# Mutating an antibody Fv against a cyanobacterial helix-turn-helix regulator

The target is a helix-turn-helix transcriptional regulator from Cyanophyceae.

Target sequence: MSNDVPQSKESPLKRRREELGLTQRDIGLALGKTDQTISNWETGIYEPKMTPREFKKLCKVLQWSLEDIPEDFGPPAFSKA

Starting Fv, numbered sequentially along its heavy (H:) and light (L:) chains: VH: QVQLQQSGSEMARPGASVKLPCKASGDSSTFAYIHWVKQRHGHGPEWIGNIITSIEYINYAEKFKNKVTLTVDRSSRTVYMHLSRLTSEDSAVYYCTRLGGGIGKGYWGQGTSLTVSS VL: DILMTQTPLSLPVSLGDQASISCRSSQNLLDNNDDTLLEWYLQRPGQSPKLLIYKASNRASGVPDRFSGSGSGTDFTLKISRVEAEDLGIYYCFQGFDYPRTFGGGTKLEIK

In silico complex, binder last:
């Protein structure tokens, strides 16, 4: 397994929402964001920006405690090859 | 073990209301996002709506928004579907389901058969 | 609403035959990460639907490899390489792309 390190090479946001059965559009509607915004967070194209209210809602939806929140929502910046 | 438990059958009179439970067991992901589906005898499934249980965010199909109310009791890990002003057209099997969501965990309850008759 | 059109409505087969079921969506089901939000379900008589395929081509856990899904965009196919008795029932395609979620009208796989 190349960068078969057990770590996922995919977005932690994508992994978690799929674990819970949520689509990009489901999260977007819940936060008042577009599915493209969620996609941009998942690909790492944009740093997520949101109000505290929106962030609290996101954490509730994803069932994240403070310790669960990934530093980046997109794919890891440094992956082994 | 079955991850979504429903009642087997329910009977009601026209004009009444009924409350159909869907109890989740297993890990928290099973309970996070619950969909409801109606299937009349001899017909295909119809999506009714869903609920994100942690924030009680609900979407209804337009056809059902004045018929159905979804609620959740998080302590018992149970979602309820409330059907109001029942008619014979509400007689159907009602499923709660997780649907797939991208990793192949499309669990379905066994369905509740609702009969509305005089 | 995304219309999901299945053909054929009824597919008579003999056991051991290959079967092919088509589903066409009125809109593209590809999300912005290139995942196709199309699922296939089998409903055996008297049972709840059971997930067979998710993301158009991935078999769900426990689904035999004789089932395969393919397609992209708006045209999707479910194939069964060798039909067995437990495969009989009604097949539904389903889109999770947009609200409301919608199912196809069904294809009944039955013995000739």
């Amino acid at each position: 397994m190349s960068n078969d390190v057990p770590q996922s090479k995919e977005s932690p946001l994508k992994r978690r929402r799929e674990e819970l059965g949520l689509t990009q559009r489901d999260i977007g509607l819940a936060l008042g964001k577009t599915d493209q915004t969620i996609s941009n967070w998942e690909t790492g194209i944009y740093e997520p920006k949101m109000t505290p209210r929106e962030f609290k809602k996101l954490c509730k939806v994803l069932q994240w405690s403070l310790e669960d929140i990934p530093e980046d929502f997109g794919p890891p910046a440094f992956s082994k090859a | 073990q079955v991850q979504l438990q429903q009642s087997g059958s329910e009977m009601a009179r026209p004009g009444a209301s009924v409350k159909l439970p869907c109890k989740a067991s297993g890990d928290s992901s099973t309970f996070a996002y619950i969909h409801w589906v109606k299937q009349r005898h001899g017909h295909g499934p119809e999506w009714i709506g869903n609920i994100i249980t942690s924030i009680e965010y609900i979407n209804y199909a337009e056809k059902f928004k004045n018929k159905v109310t979804l609620t959740v009791d998080r302590s018992s890990r149970t979602v309820y579907m409330h059907l109001s002003r029942l008619t014979s057209e509400d007689s159907a099997v009602y499923y709660c389901t997780r649907l797939g969501g991208g990793i192949g965990k499309g669990y379905w309850g066994q369905g509740t058969s609702l009969t509305v008759s005089s | 609403d995304i219309l999901m059109t299945q053909t054929p409505l009824s597919l008579p087969v003999s056991l051991g035959d290959q079967a092919s079921i088509s589903c066409r969506s009125s809109q593209n089901l590809l999300d912005n990460n290139d995942d196709t939000l199309l699922e296939w379900y089998l409903q055996r008589p008297g049972q709840s639907p059971k997930l067979l395929i998710y993301k158009a081509s991935n078999r769900a856990s426990g689904v035999p490899d004789r089932f395969s899904g393919s397609g992209s965009g708006t045209d999707f196919t479910l194939k069964i390489s060798r039909v067995e008795a437990e495969d009989l029932g009604i097949y539904y395609c389903f889109q999770g792309f947009d609200y409301p979620r919608t199912f196809g009208g069904g294809t009944k796989l039955e013995i000739k």

Nothing here has been measured; every structure and every effect on binding is a prediction.

## H:Y33W, H:I55Y and L:G96S

H:Tyr33 lies against target Gly21, Leu22 and Asp26, hydrogen bonding to the aspartate. H:Ile55 rests on target Lys57, Lys60 and Val61, and L:Gly96 grazes Thr23. Set against the starting template, the triple mutant is inferior in predicted binding.

H:Trp33 loses Gly21 and the hydrogen bond, and H:Tyr55 loses Val61. Nearby, H:Ser28 releases target Gln63 and H:Ile52 leaves Leu22. The larger rings may unsettle these loops, though no mutation can be singled out.

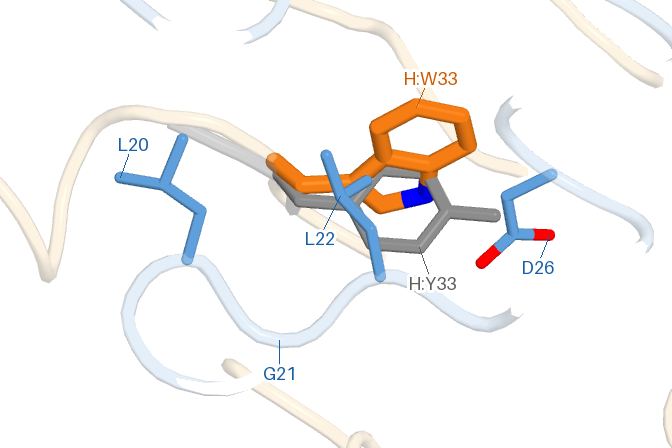
H:Y33W, with the old side chain gray, the new one orange and target Leu20, Gly21, Leu22 and Asp26 blue. Only one of the repeated predictions is pictured each time, with dashes for its possible hydrogen bonds; the description keeps to bonds found in a majority of the models.

## L:D34G

L:Asp34, in CDR-L1, has no lasting contact with the target. According to the prediction, the glycine variant binds no differently from the template. Glycine makes no contact either, so the side chain seems dispensable. A tie leaves the template unchanged.

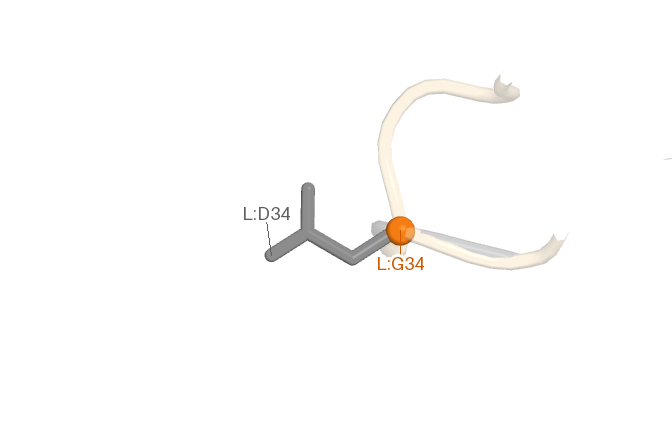
L:D34G, with no target residue near enough to show.

## L:D31P

L:Asp31 only brushes target Gln24. If we introduce proline, modelled binding holds steady.

Proline makes no stable contact, but the loop changes partners. L:Asn32 moves a hydrogen bond from target Gln36 to Asp35, L:Asn33 loses its bonds to Gln24 and Ser39, and L:Asp34 gains salt bridges to Lys14 and Arg17. The gains and losses may cancel.

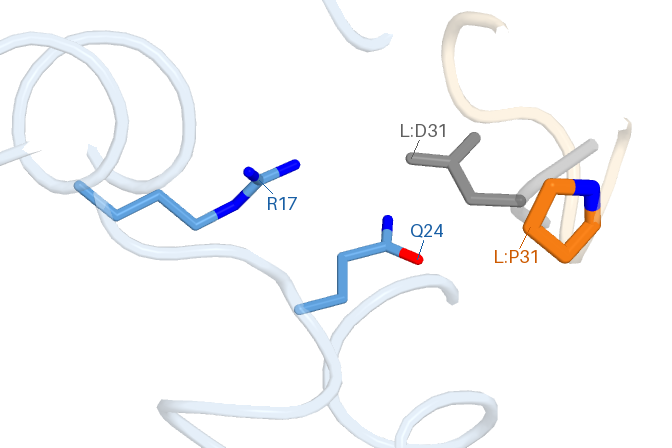
L:D31P beside target Arg17 and Gln24.

## H:S54Q, H:Y57G and H:I103Y

H:Ser54 hydrogen bonds to the backbone of target Lys60. H:Tyr57 covers Leu29 and Ala30 and bonds to the Leu29 backbone, while H:Ile103 lies on Glu18 and Glu19. Compared with the template, this design is indistinguishable in computed binding.

H:Gly57 loses contact, but H:Ile55 picks up Ala30. H:Gln54 leans on Lys60 and Gln63, and H:Tyr103 keeps both glutamates while bonding to the Arg15 backbone. These additions may offset the missing ring.

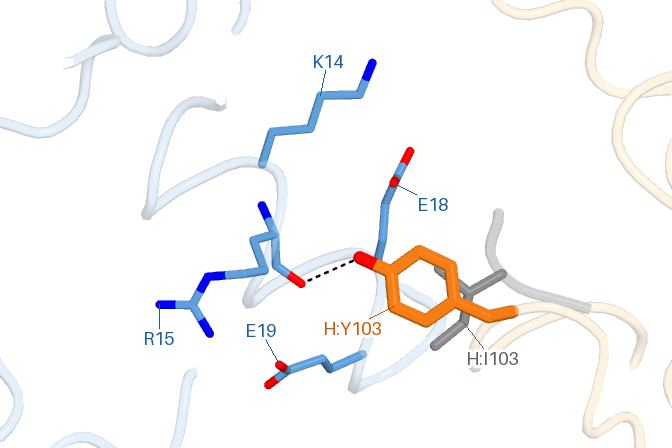
H:I103Y with target Lys14, Arg15, Glu18 and Glu19.

## H:Y57F

This mutation removes only the hydroxyl of H:Tyr57, the CDR-H2 residue that bonds to the backbone of target Leu29. The variant is predicted to bind better, and it becomes the template.

The ring still covers Leu29 and Ala30. Presumably the hydrogen bond did not repay the cost of stripping water from a hydroxyl beside this nonpolar patch.

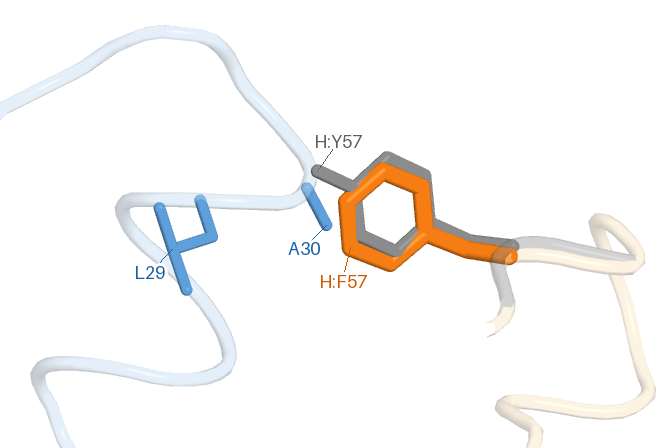
H:Y57F against target Leu29 and Ala30.

## L:L37I

L:Leu37 sits against Thr23 in a target loop. With isoleucine there, we see no change in expected binding. The β-branched side chain only grazes Thr23, which suggests that close packing here contributes little.

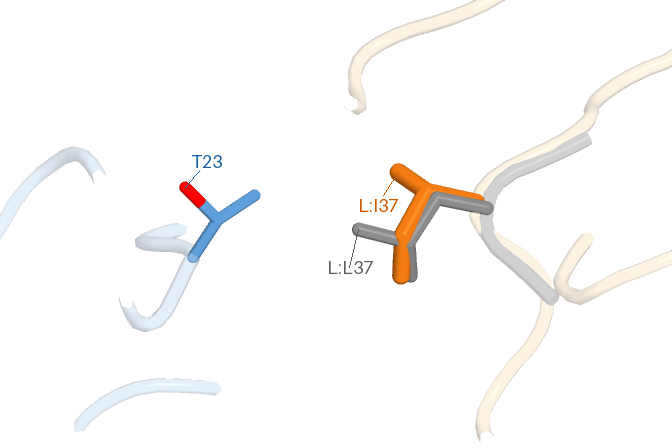
L:L37I next to target Thr23.

## L:G96N

L:Gly96, in CDR-L3, is in marginal contact with target Thr23. Set against the template, the asparagine variant has superior predicted binding and is carried forward.

L:Asn96 also just skims Thr23, so the contacts do not explain the gain. Asparagine might steady the loop. Serine was tried here only alongside other mutations and cannot test that idea.

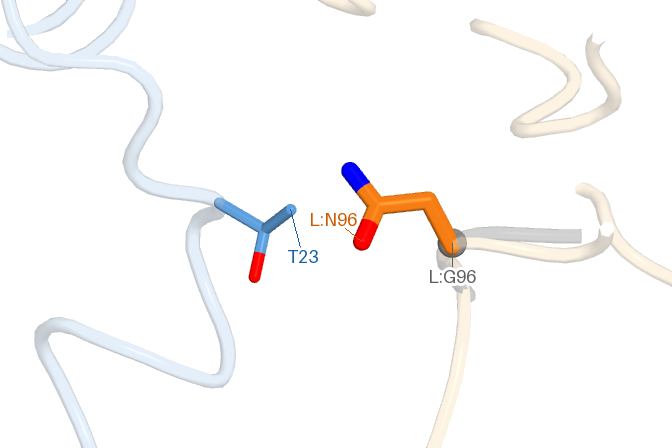
L:G96N near target Thr23.

## L:F97Y

L:Phe97 lies against target Arg25. The prediction has the tyrosine variant binding much as the template does. The ring keeps its place on Arg25, and the added hydroxyl finds no target partner, which probably explains the tie.

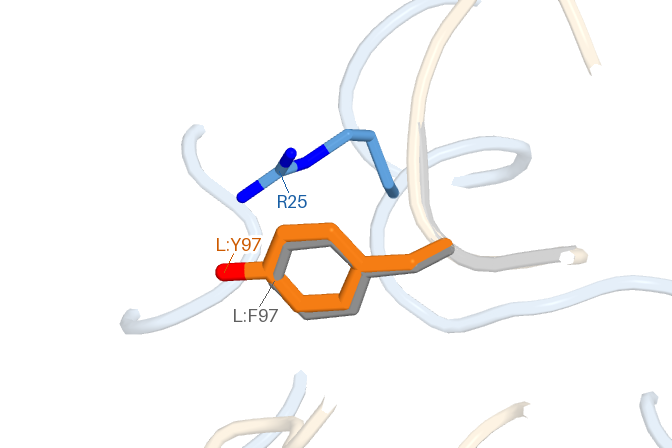
L:F97Y alongside target Arg25.

## H:F57I

H:Phe57 spans Leu29 and Ala30 on a target helix. If we introduce isoleucine, modelled binding becomes far looser.

H:Ile57 retains Ala30 but misses Leu29. Hydrophobicity alone appears insufficient, since the shorter, branched side chain lacks the reach and flat face of the ring.

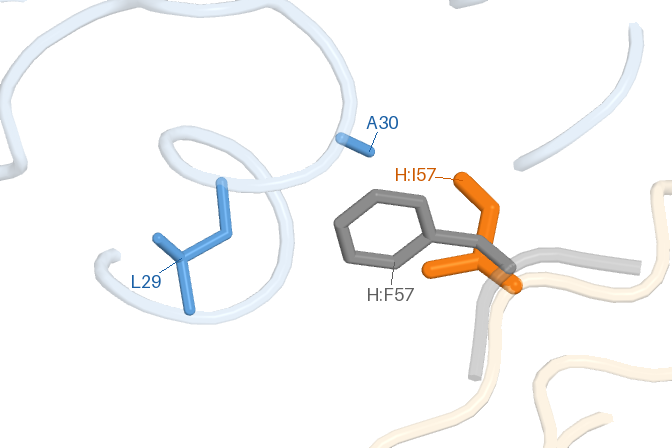
H:F57I with target Leu29 and Ala30.

## H:S54F, H:G102N and L:Y99F

H:Ser54 touches target Lys60 and bonds to its backbone, and H:Gly102 brushes Glu18. L:Tyr99 bonds to Asp26 and rests on Leu29. Against the template, the computed binding of this design is inferior.

H:Phe54 trades Lys60 for Gln63, and L:Phe99 keeps only Leu29. H:Asn102 meets Glu18 and bonds to the Leu22 backbone. The lost hydrogen bonds may outweigh that gain, but the individual effects cannot be separated.

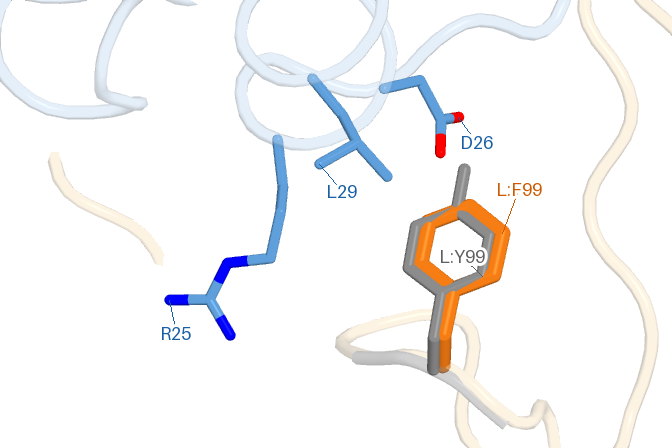
L:Y99F facing target Arg25, Asp26 and Leu29.

## H:S28R, L:L37S and L:Y99Q

H:Ser28 bonds to target Gln63, L:Leu37 contacts Thr23, and L:Tyr99 engages Asp26 and Leu29. According to the prediction, this design binds about as well as the template.

H:Arg28 holds Gln63 through its own backbone, L:Ser37 loses contact, and L:Gln99 hardly reaches Asp26 or Leu29. The L:Tyr99 hydrogen bond therefore looks nonessential, unless another mutation is compensating.

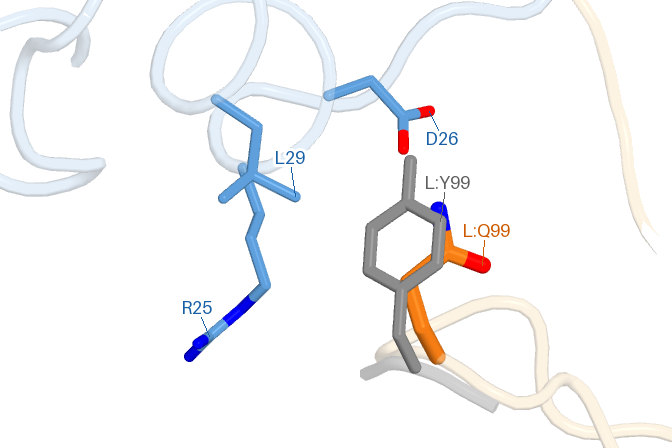
L:Y99Q with target Arg25, Asp26 and Leu29.

## L:N33Q

L:Asn33 hydrogen bonds to target Gln24, Ser39 and Glu42. If we lengthen it to glutamine, predicted binding stays level.

L:Gln33 bonds only to Ser39, at both side chain and backbone, and L:Asn32 loses its packing against Gln36. Such polar contacts compete with water, so exchanging them may cost little.

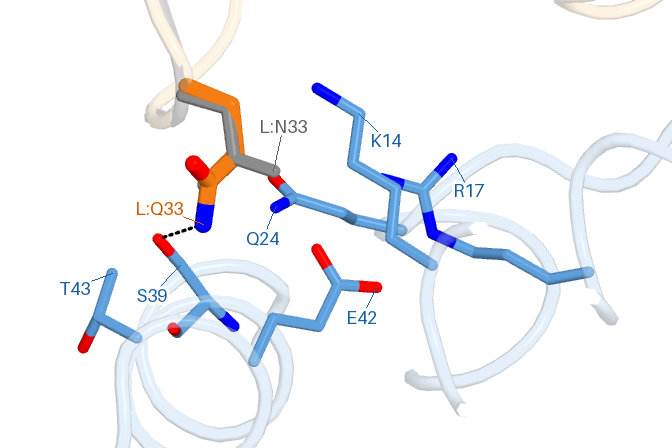
L:N33Q among target residues including Gln24, Ser39 and Glu42.

## H:Y33E, H:I103V and L:Y99N

Both tyrosines bond to target Asp26, with H:Tyr33 also covering Gly21 and Leu22, and L:Tyr99 covering Leu29. H:Ile103 lies on Glu18 and Glu19. Compared with the template, this design falls behind in modelled binding.

H:Val103 keeps its partners, but L:Asn99 merely grazes Leu29. H:Glu33 still touches Leu22 while placing a negative charge near Asp26. Repulsion is a plausible cause, as is losing both tyrosine bonds together.

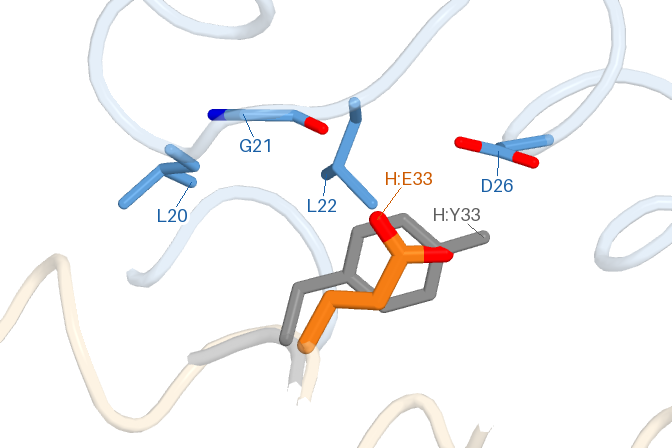
H:Y33E near target Leu20, Gly21, Leu22 and Asp26.

## H:L99I

H:Leu99, in CDR-H3, just reaches target Gly21. The isoleucine variant is predicted to bind no differently from the template. The glancing contact disappears and was probably worth little.

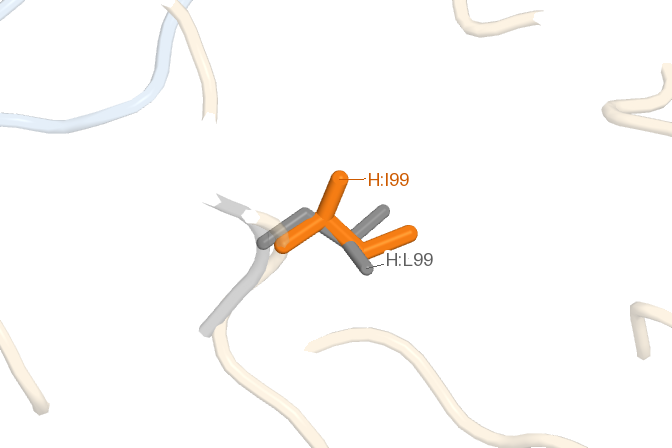
H:L99I, with no target residue close enough to draw.

## H:F57V

Here valine replaces the H:Phe57 ring over target Leu29 and Ala30. With this mutation, we see looser computed binding.

H:Val57 makes no stable contact, which again points to reach. The contacts do not explain why isoleucine, which keeps Ala30, suffers the larger penalty.

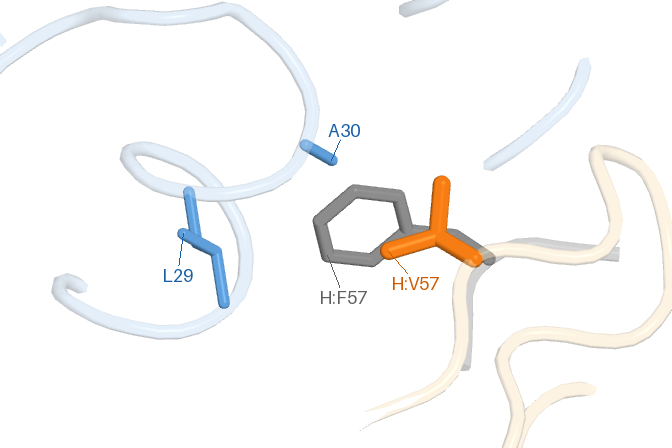
H:F57V opposite target Leu29 and Ala30.

## H:S29T, H:Y33L and L:N33Q

In the template, H:Ser29 only skims target Glu19, Leu20 and Gln63. H:Tyr33 covers Gly21 and Leu22 and bonds to Asp26, while L:Asn33 bonds to Gln24, Ser39 and Glu42. Set against the template, this design is superior in predicted binding and replaces it.

H:Thr29 settles on Leu20, H:Leu33 keeps only Leu22, and L:Gln33 bonds to Ser39 while leaning on Lys14. L:Tyr99 gains Arg25, and L:Leu37 loses its packing with Thr23. Since L:N33Q alone was neutral, a better nonpolar fit of CDR-H1 on the target leucines is a reasonable guess, although neither heavy-chain mutation is tested alone.

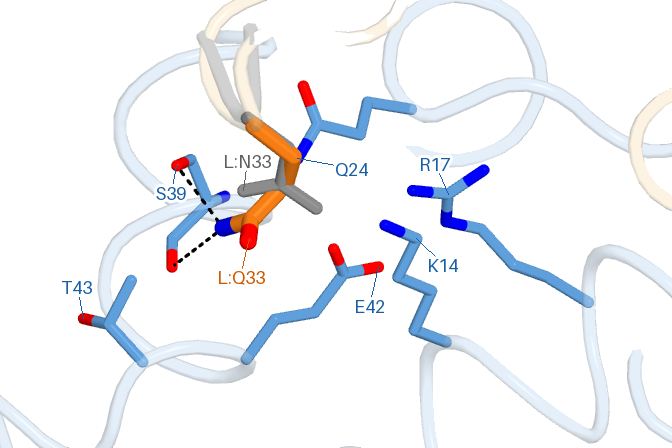
L:N33Q with target residues including Lys14, Gln24, Ser39 and Glu42.

## L:N32D

L:Asn32 bonds to target Gln36 and touches Ser39, to which its backbone also bonds. According to the prediction, the aspartate variant binds like the template, so it is not kept.

L:Asp32 lies against Gln36, bonds to that residue's backbone and retains the Ser39 bond, while L:Gln33 gains a bond to Ser8. The nearby negative charge of target Asp35 may cancel any benefit.

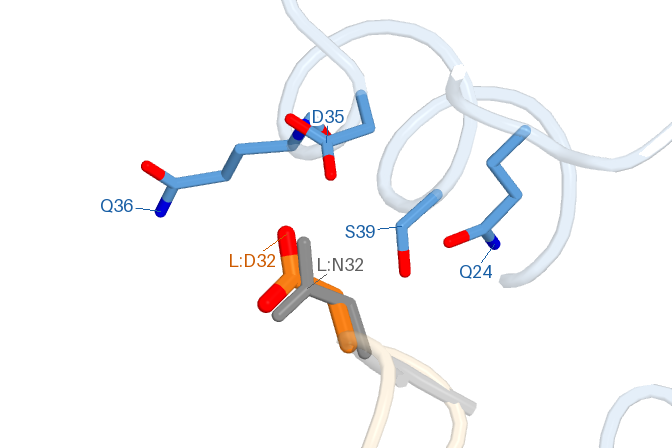
L:N32D beside target Gln24, Asp35, Gln36 and Ser39.

## The design with H:S29T, H:Y33L, H:Y57F, L:N33Q and L:G96N

The best design carries these five mutations. It is predicted to bind far better than the starting Fv, and its interface is modelled with confidence.

Final sequence: VH: QVQLQQSGSEMARPGASVKLPCKASGDSTTFALIHWVKQRHGHGPEWIGNIITSIEFINYAEKFKNKVTLTVDRSSRTVYMHLSRLTSEDSAVYYCTRLGGGIGKGYWGQGTSLTVSS VL: DILMTQTPLSLPVSLGDQASISCRSSQNLLDNQDDTLLEWYLQRPGQSPKLLIYKASNRASGVPDRFSGSGSGTDFTLKISRVEAEDLGIYYCFQNFDYPRTFGGGTKLEIK

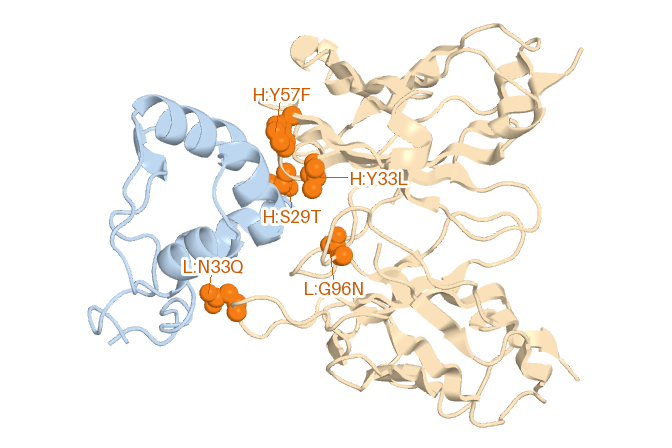
The final complex, with the target pale blue, the Fv pale orange and the mutated side chains as orange spheres.

## What the predictions favor

The clearest preference is for phenylalanine at H:57, laying a nonpolar ring across target Leu29 and Ala30. Around it, H:Ile52 and H:Ile55 cover Val61, while H:Thr29 and H:Leu33, favored in combination with L:Gln33, fit medium-sized side chains against Leu20 and Leu22. Asparagine is also favored at L:96, despite its slight contact.

Polar residues complete the modelled interface. L:Asn32 and L:Gln33 bond around target Gln36 and Ser39, where similar polar side chains serve equally well. L:Asp35 pairs with target Lys14, L:Lys55 with Glu18, L:Asp98 with Arg25 and L:Arg101 with Asp26, although no mutation tests these salt bridges.

The predictions argue against short, branched side chains at H:57. Less certainly, because the evidence comes from combined mutations, they also disfavor an acid at H:33 beside target Asp26, tryptophan at that position, and aromatic rings at H:54 or H:55.